The binder covered a mostly helical face of an acyl carrier protein from Saccharomonospora, where a patch of leucines lay among acidic side chains, with a lysine and an arginine at one edge. All structures and binding outcomes described here were predicted by computation, and none was measured.

Target sequence: MTTFGLEDLKRLLTSDSNTGDGSEITESSLTDEFTELGYDSLALLELVSKVEREFGIKLPDDALENMLTPKSTVDYISARIAEKEENRT

Starting binder, a 76-residue minibinder: SAMLERRAAELPPGPTEARIDRLLQELIAELRRQKNARLAEVRRRGGGPAAARRVMDWLAGRASHLYRIERRLQNA

Computed backbone of the complex, before any changes:
Amino acid sequence: MTTFGLEDLKRLLTSDSNTGDGSEITESSLTDEFTELGYDSLALLELVSKVEREFGIKLPDDALENMLTPKSTVDYISARIAEKEENRT
Amino acid sequence: SAMLERRAAELPPGPTEARIDRLLQELIAELRRQKNARLAEVRRRGGGPAAARRVMDWLAGRASHLYRIERRLQNA
Repeated sequence: MTTFGLEDLKRLLTSDSNTGDGSEITESSLTDEFTELGYDSLALLELVSKVEREFGIKLPDDALENMLTPKSTVDYISARIAEKEENRT
Repeated sequence: SAMLERRAAELPPGPTEARIDRLLQELIAELRRQKNARLAEVRRRGGGPAAARRVMDWLAGRASHLYRIERRLQNA
């Protein structure tokens, strides 16, 4: 079963164009907003693109509104992947 | 924004997914440059957290709009 977790989030947020390398995202910071962790909304846009490519899903046009913290992002993307796997047949 | 829409219009007729992705990457890079310039100006003026927050709010609006444009282009 394909899943999306904290390690996937940290890996995909690592980028030469970001100010962070994912080390600010820990179990103790999962509910902090991304802006407090040094990620801007453009990093989240890049994240959406990477997730869609790697996991073969399409996120809706209001996805960014559900991705304010690492925790909400993991929960949201995990649910979308599970939804896709449920509809595979 | 009119700027983002003008750049999207610069694509050849019948945009493909790959062309849309390339345009998105270019616009992200440009918006990041604009963000950095605005934050540097806030710092030069001695602006505080509220001024920096207004820049980040502006950027969030641009990112949301860009995402919606990208979705519309994929459906064209």

The binder met this face with its second and third helices. Its I28, L31, L59, L66 and Y67 lay against target L42 or L45, while charged side chains formed salt bridges around them. Each trial was compared with the parent sequence, the best design up to that point. All substitutions refer to the binder.

With I28F and R68K, the binder was predicted to hold the target far less firmly. I28 had nestled against target L42, L45 and E46, and R68 had paired with target E65. The variant could not be placed reliably. Lysine kept the charge, so crowding by the phenylalanine ring seemed the likelier cause, though it was not tested alone.

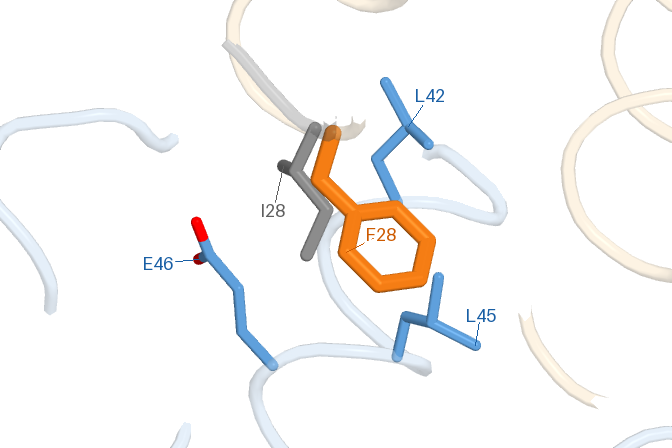
I28F overlaid on the earlier pose beside target L42, L45 and E46, with the old side chain gray, the new one orange and target residues blue. These views use one predicted model apiece and draw its polar contacts as dashes; the text counts only contacts that most of the models share.

The binder bearing D21S, K35N, M56N and A63L was expected to stick much worse than the parent sequence. D21 and K35 had formed salt bridges with target R53 and D40, while M56 and A63 had rested on target D40 and S41. No dependable pose emerged, and both the lost charges and the added bulk at 63 could have contributed.

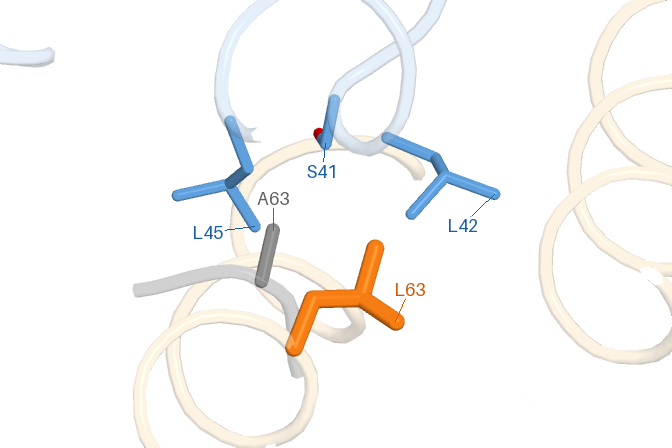
A63L with target S41, L42 and L45.

Q25M with Y67F left predicted binding about unchanged. Neither residue at 25 made a lasting contact. Phenylalanine kept most of the tyrosine's packing, including on target L45, V48 and L64, but lost its hydrogen bonds to the backbone of target L59 and P60. The hydroxyl therefore appeared dispensable.

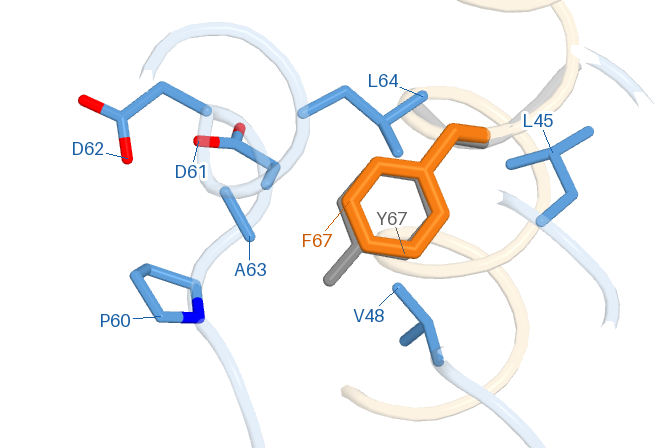
Y67F with target L45, V48, P60, D61 and L64.

The computed effect of D57A, R62E, H65E and Y67Q was roughly neutral. The first three positions had no persistent contact before or after. Glutamine at 67 retained only target L45 and D61, while binder R71 gained a salt bridge to that aspartate, which may have offset the lost packing.

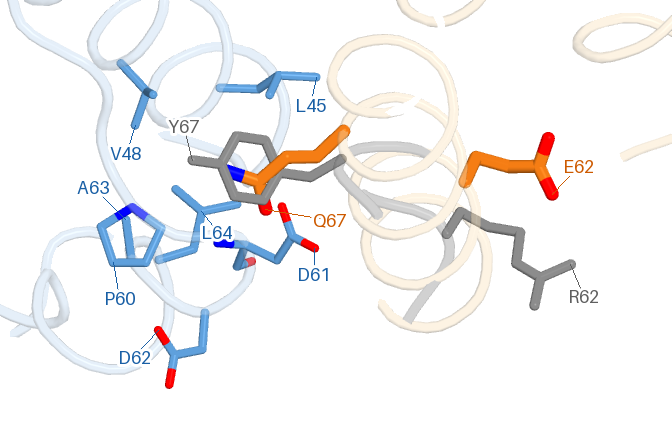
Y67Q and R62E with target L45, V48, D61 and L64.

Once E17P, R32E, R68Q and R71E were in the sequence, predicted affinity was far lower. The original residues had all made salt bridges: E17 to target K58, R32 to target D40 and E46, R68 to target E65, and R71 to target E52. The new complex was too uncertain to read, but two charge reversals facing acids probably caused repulsion, and proline may have disturbed the second helix.

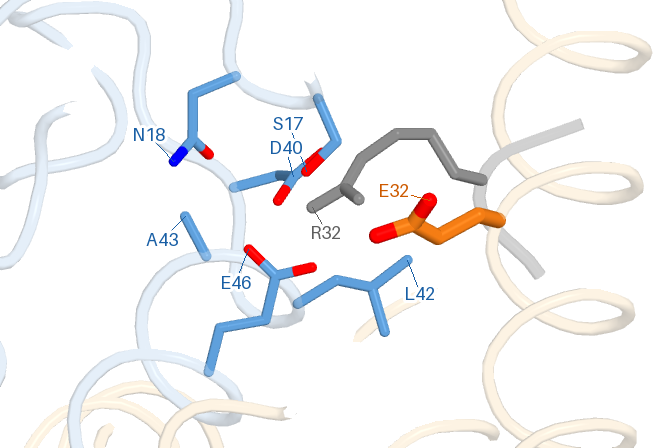
R32E overlaid on the earlier pose near target S17, D40, L42 and E46.

In the variant with R32Q, K35R, L66W and R68L, the modelled interaction was greatly weakened. Binder R32 and K35 had shared target D40, L66 had touched target L45, and R68 had bridged to target E65. No trustworthy pose was obtained. Removing two positive charges from an acidic interface was one plausible cause, and the bulky tryptophan another.

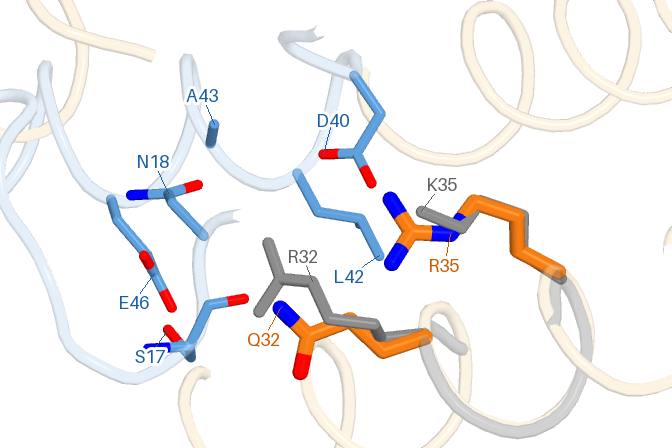
R32Q and K35R overlaid on the earlier pose near target D40, L42 and E46.

With L59N and A60Y, the binder was predicted to grip the target less firmly. Binder L59 had leaned on target D40 and L42, and A60 had only grazed target S41. The variant's placement was uncertain, so the contacts offered no explanation.

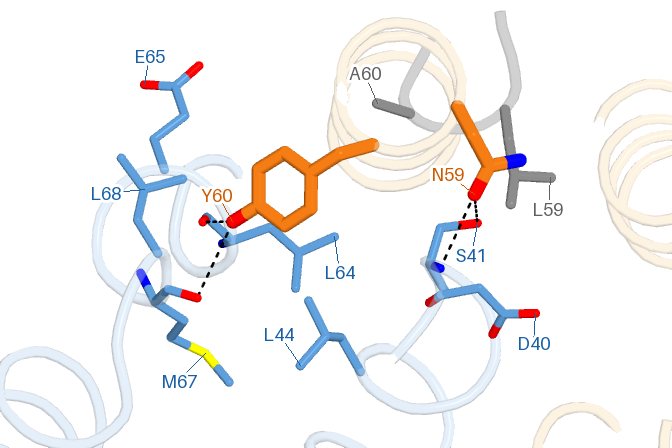
A60Y and L59N with target D40, S41, L64 and E65.

The binder bearing L59Y and Y67W was expected to stick far worse than the parent sequence. Both substitutions enlarged side chains that already met the target's leucines, L42 for position 59 and L45 and L64 for position 67. Steric crowding was a reasonable inference, although there was no reliable structure to confirm it.

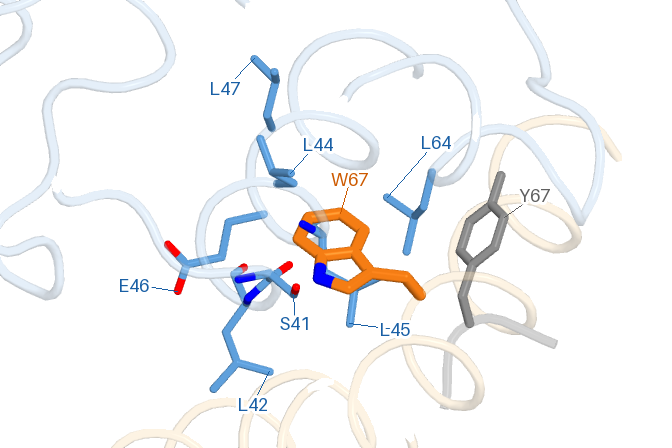
Y67W overlaid on the earlier pose near target L42, L45 and L64.

L31I with K35Q sharply weakened predicted binding. L31 had contacted target L42, and K35 had paired with target D40. Isoleucine branches closer to the backbone than leucine, and glutamine carries no charge, so either contact could have suffered. The model did not settle on a binding position.

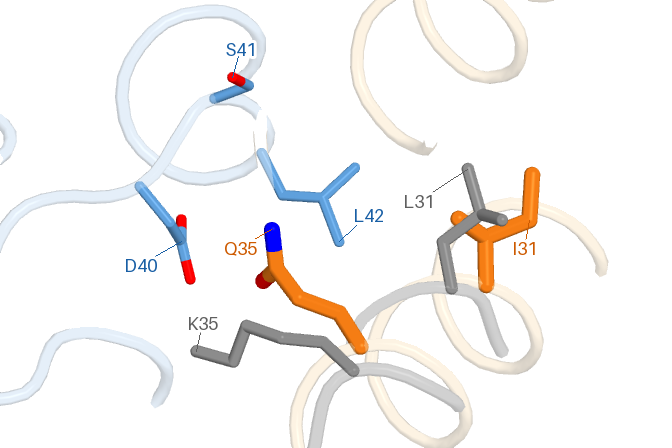
L31I and K35Q with target D40, S41 and L42.

The computed effect of A18E, L59N, Y67L and E70Y was favorable, and this variant became the parent sequence. Position 18 stayed out of contact. Binder N59 kept target L42 but lost D40, and L67 covered only target L45 and D61. Y70 packed against target S49, whereas the glutamate had held no stable contact. That new contact, or removal of an acid near target E52, may have helped, but no substitution could be credited individually.

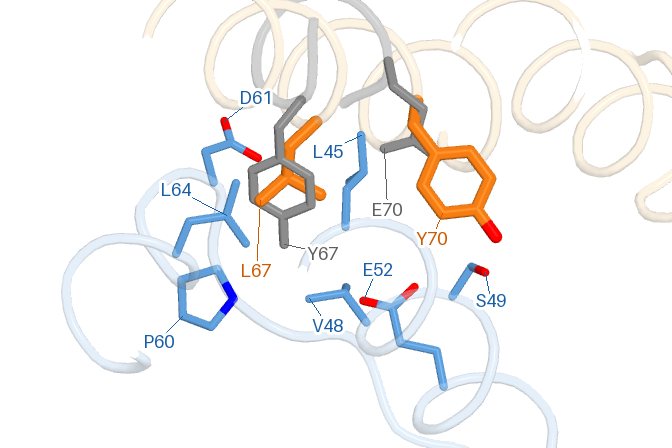
Y67L and E70Y with target L45, S49, E52 and D61.

Once Q25M and Q74K were added, predicted affinity was higher, and both were carried forward. Q25 had merely brushed target E46 and S49, whereas the more hydrophobic methionine settled onto E46. K74 made a backbone hydrogen bond with target K58, replacing faint contacts with that residue and E52. Binder I28 and L67 also gained packing on target L42 and L64, respectively. Q25M had brought no gain alongside Y67F, so its value may have depended on context.

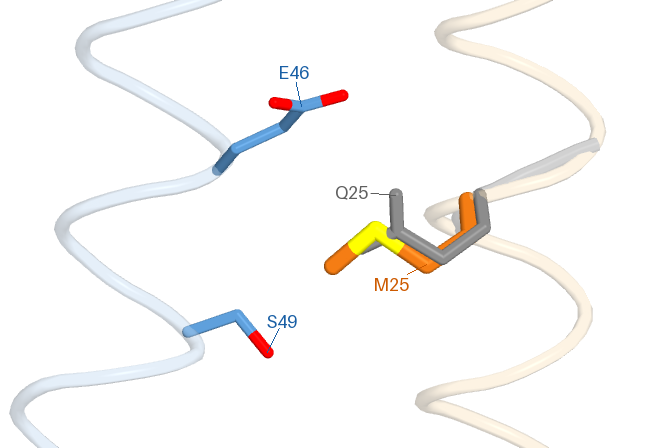
Q25M with target E46 and S49.

In the variant with N59I and Y70F, the modelled interaction was weakened. Isoleucine still touched target L42, but phenylalanine lost the contact with target S49, suggesting a role for the tyrosine hydroxyl. Binder I28 also slipped off target L42. A new salt bridge from binder K74 to target E52, and relief of a like-charge approach between binder R71 and target K58, apparently did not compensate.

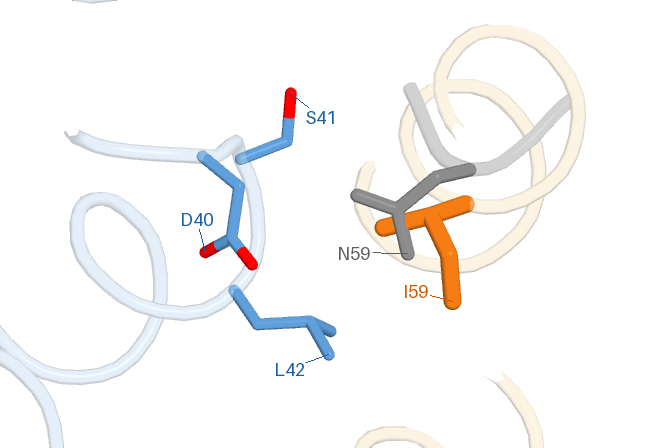
N59I with target D40, S41 and L42.

With E17K, D21E, L24Y and M56F, the binder was predicted to hold the target much less firmly. By then E17 had no regular partner and M56 only skimmed target D40, but D21 still paired with target R53 and L24 lay on target L45. A longer acid or two new rings could have spoiled the fit, though the pose was too doubtful to tell.

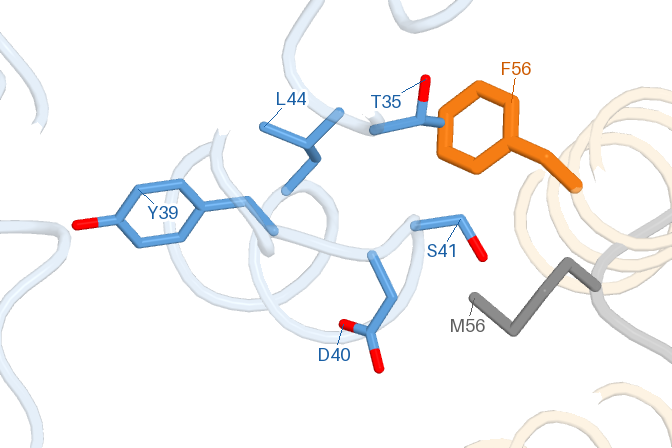
M56F with target Y39, D40, S41 and L44.

The binder bearing R45N and N59L was expected to stick about as well as the parent sequence, which was retained. Binder position 45 stayed away from the target. Leucine at 59 regained target D40 and kept L42, so leucine and asparagine seemed comparably suited to this site.

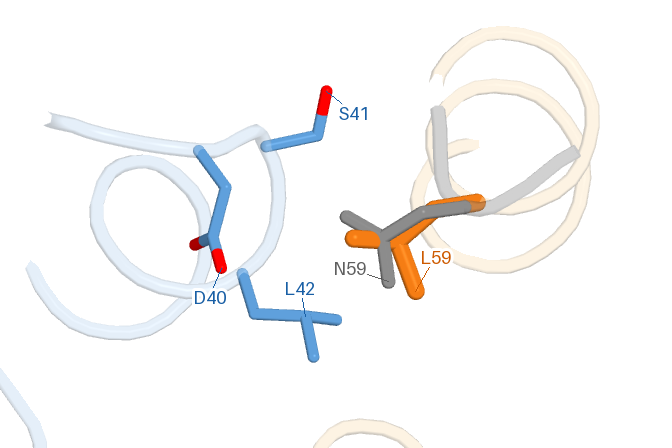
N59L with target D40, S41 and L42.

N59W with A63F greatly weakened predicted binding. Binder N59 had sat against target L42, and A63 against target S41. An alanine close enough to touch the target usually leaves little space for a ring, so these aromatics probably crowded the interface. No credible pose was available to check this.

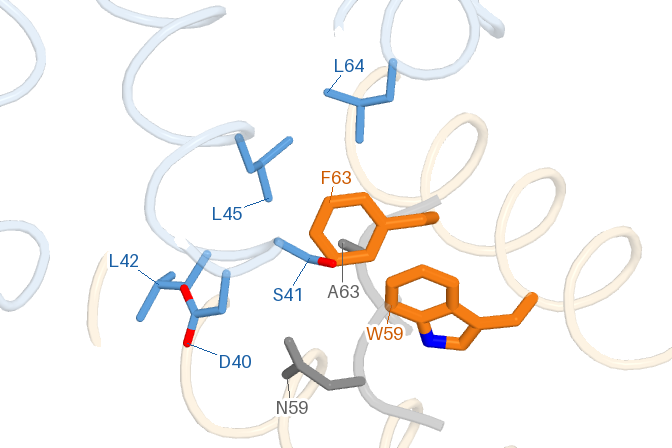
A63F and N59W with target D40, S41, L42 and L45.

The computed effect of P15A and A60Y was favorable, and both entered the parent sequence. Position 15 lay in a loop, without target contact in either form. Y60 extended the alanine's light touch on target S41 to L64 and E65, while binder L67 lost its packing on target L64. These small shifts did not clearly explain the gain. N59 and Y60 had fared worse together in the starting background, which suggested that the surrounding sequence mattered.

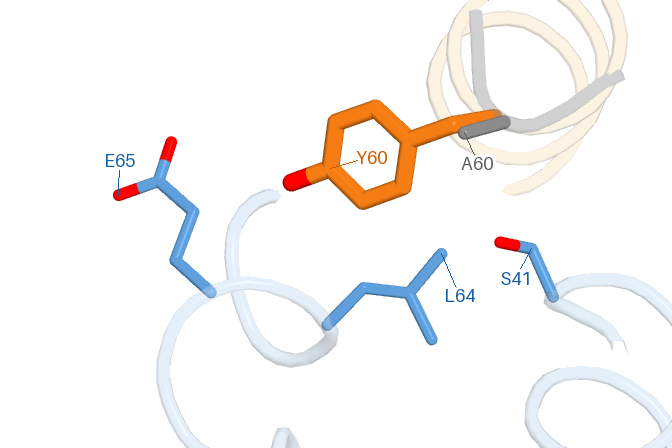
A60Y with target S41, L64 and E65.

Once Y60N and A63L were introduced, predicted affinity was far lower, with no well-defined pose. Y60 had made only glancing contacts, whereas binder A63 had sat directly on target S41. All three variants that enlarged position 63 fared badly, pointing to a lack of room, although each also carried other substitutions.

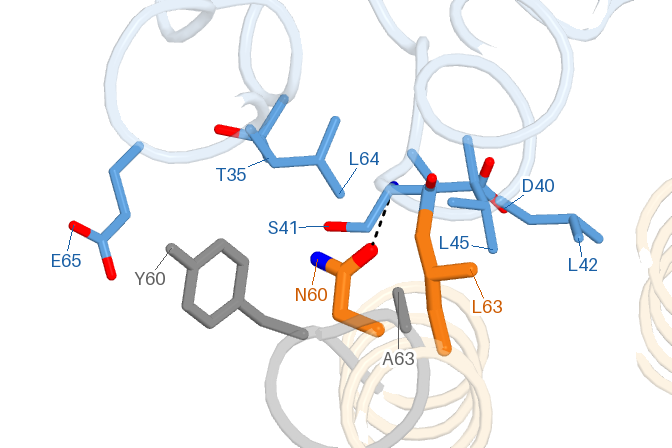
A63L and Y60N with target S41, L42, L45 and L64.

The best design overall carried P15A, A18E, Q25M, L59N, A60Y, Y67L, E70Y and Q74K. It was predicted to bind far better than the starting binder, and its interface was modelled with confidence.

Final sequence: SAMLERRAAELPPGATEERIDRLLMELIAELRRQKNARLAEVRRRGGGPAAARRVMDWNYGRASHLLRIYRRLKNA

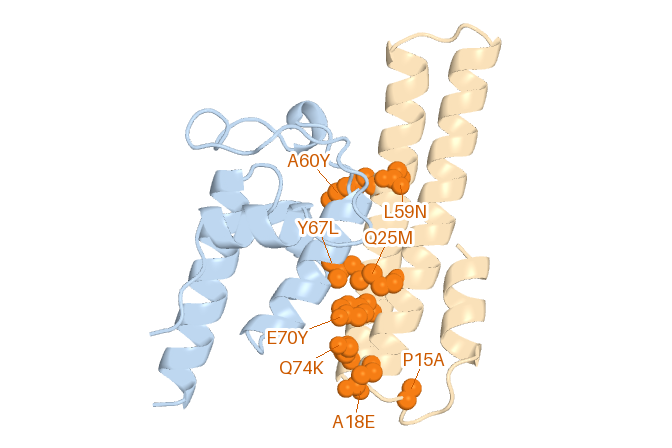
The final complex, with the target pale blue, the binder pale orange and side chains that differ from the start as orange spheres.

The predictions favored aliphatic side chains over target L42, L45 and E46, supplied by binder L24, M25, I28, L31, L66 and L67, with a small alanine at 63 against target S41. Around this core they favored complementary charges: binder R32 against target D40 and E46, K35 against target D40, R71 against target E52, and D21 against target R53. The best design also used Y70 to hydrogen bond with target S49 and K74 to contact target K58, and kept R68 on target D61. Binder position 59 accepted leucine or asparagine, and 67 accepted tyrosine, phenylalanine, glutamine or leucine. Judging from combined substitutions, the changes to avoid were neutralizing or reversing binder R32, K35 or R71, enlarging position 63, and introducing bulky rings at 24, 28, 59 or 66 or tryptophan at 67.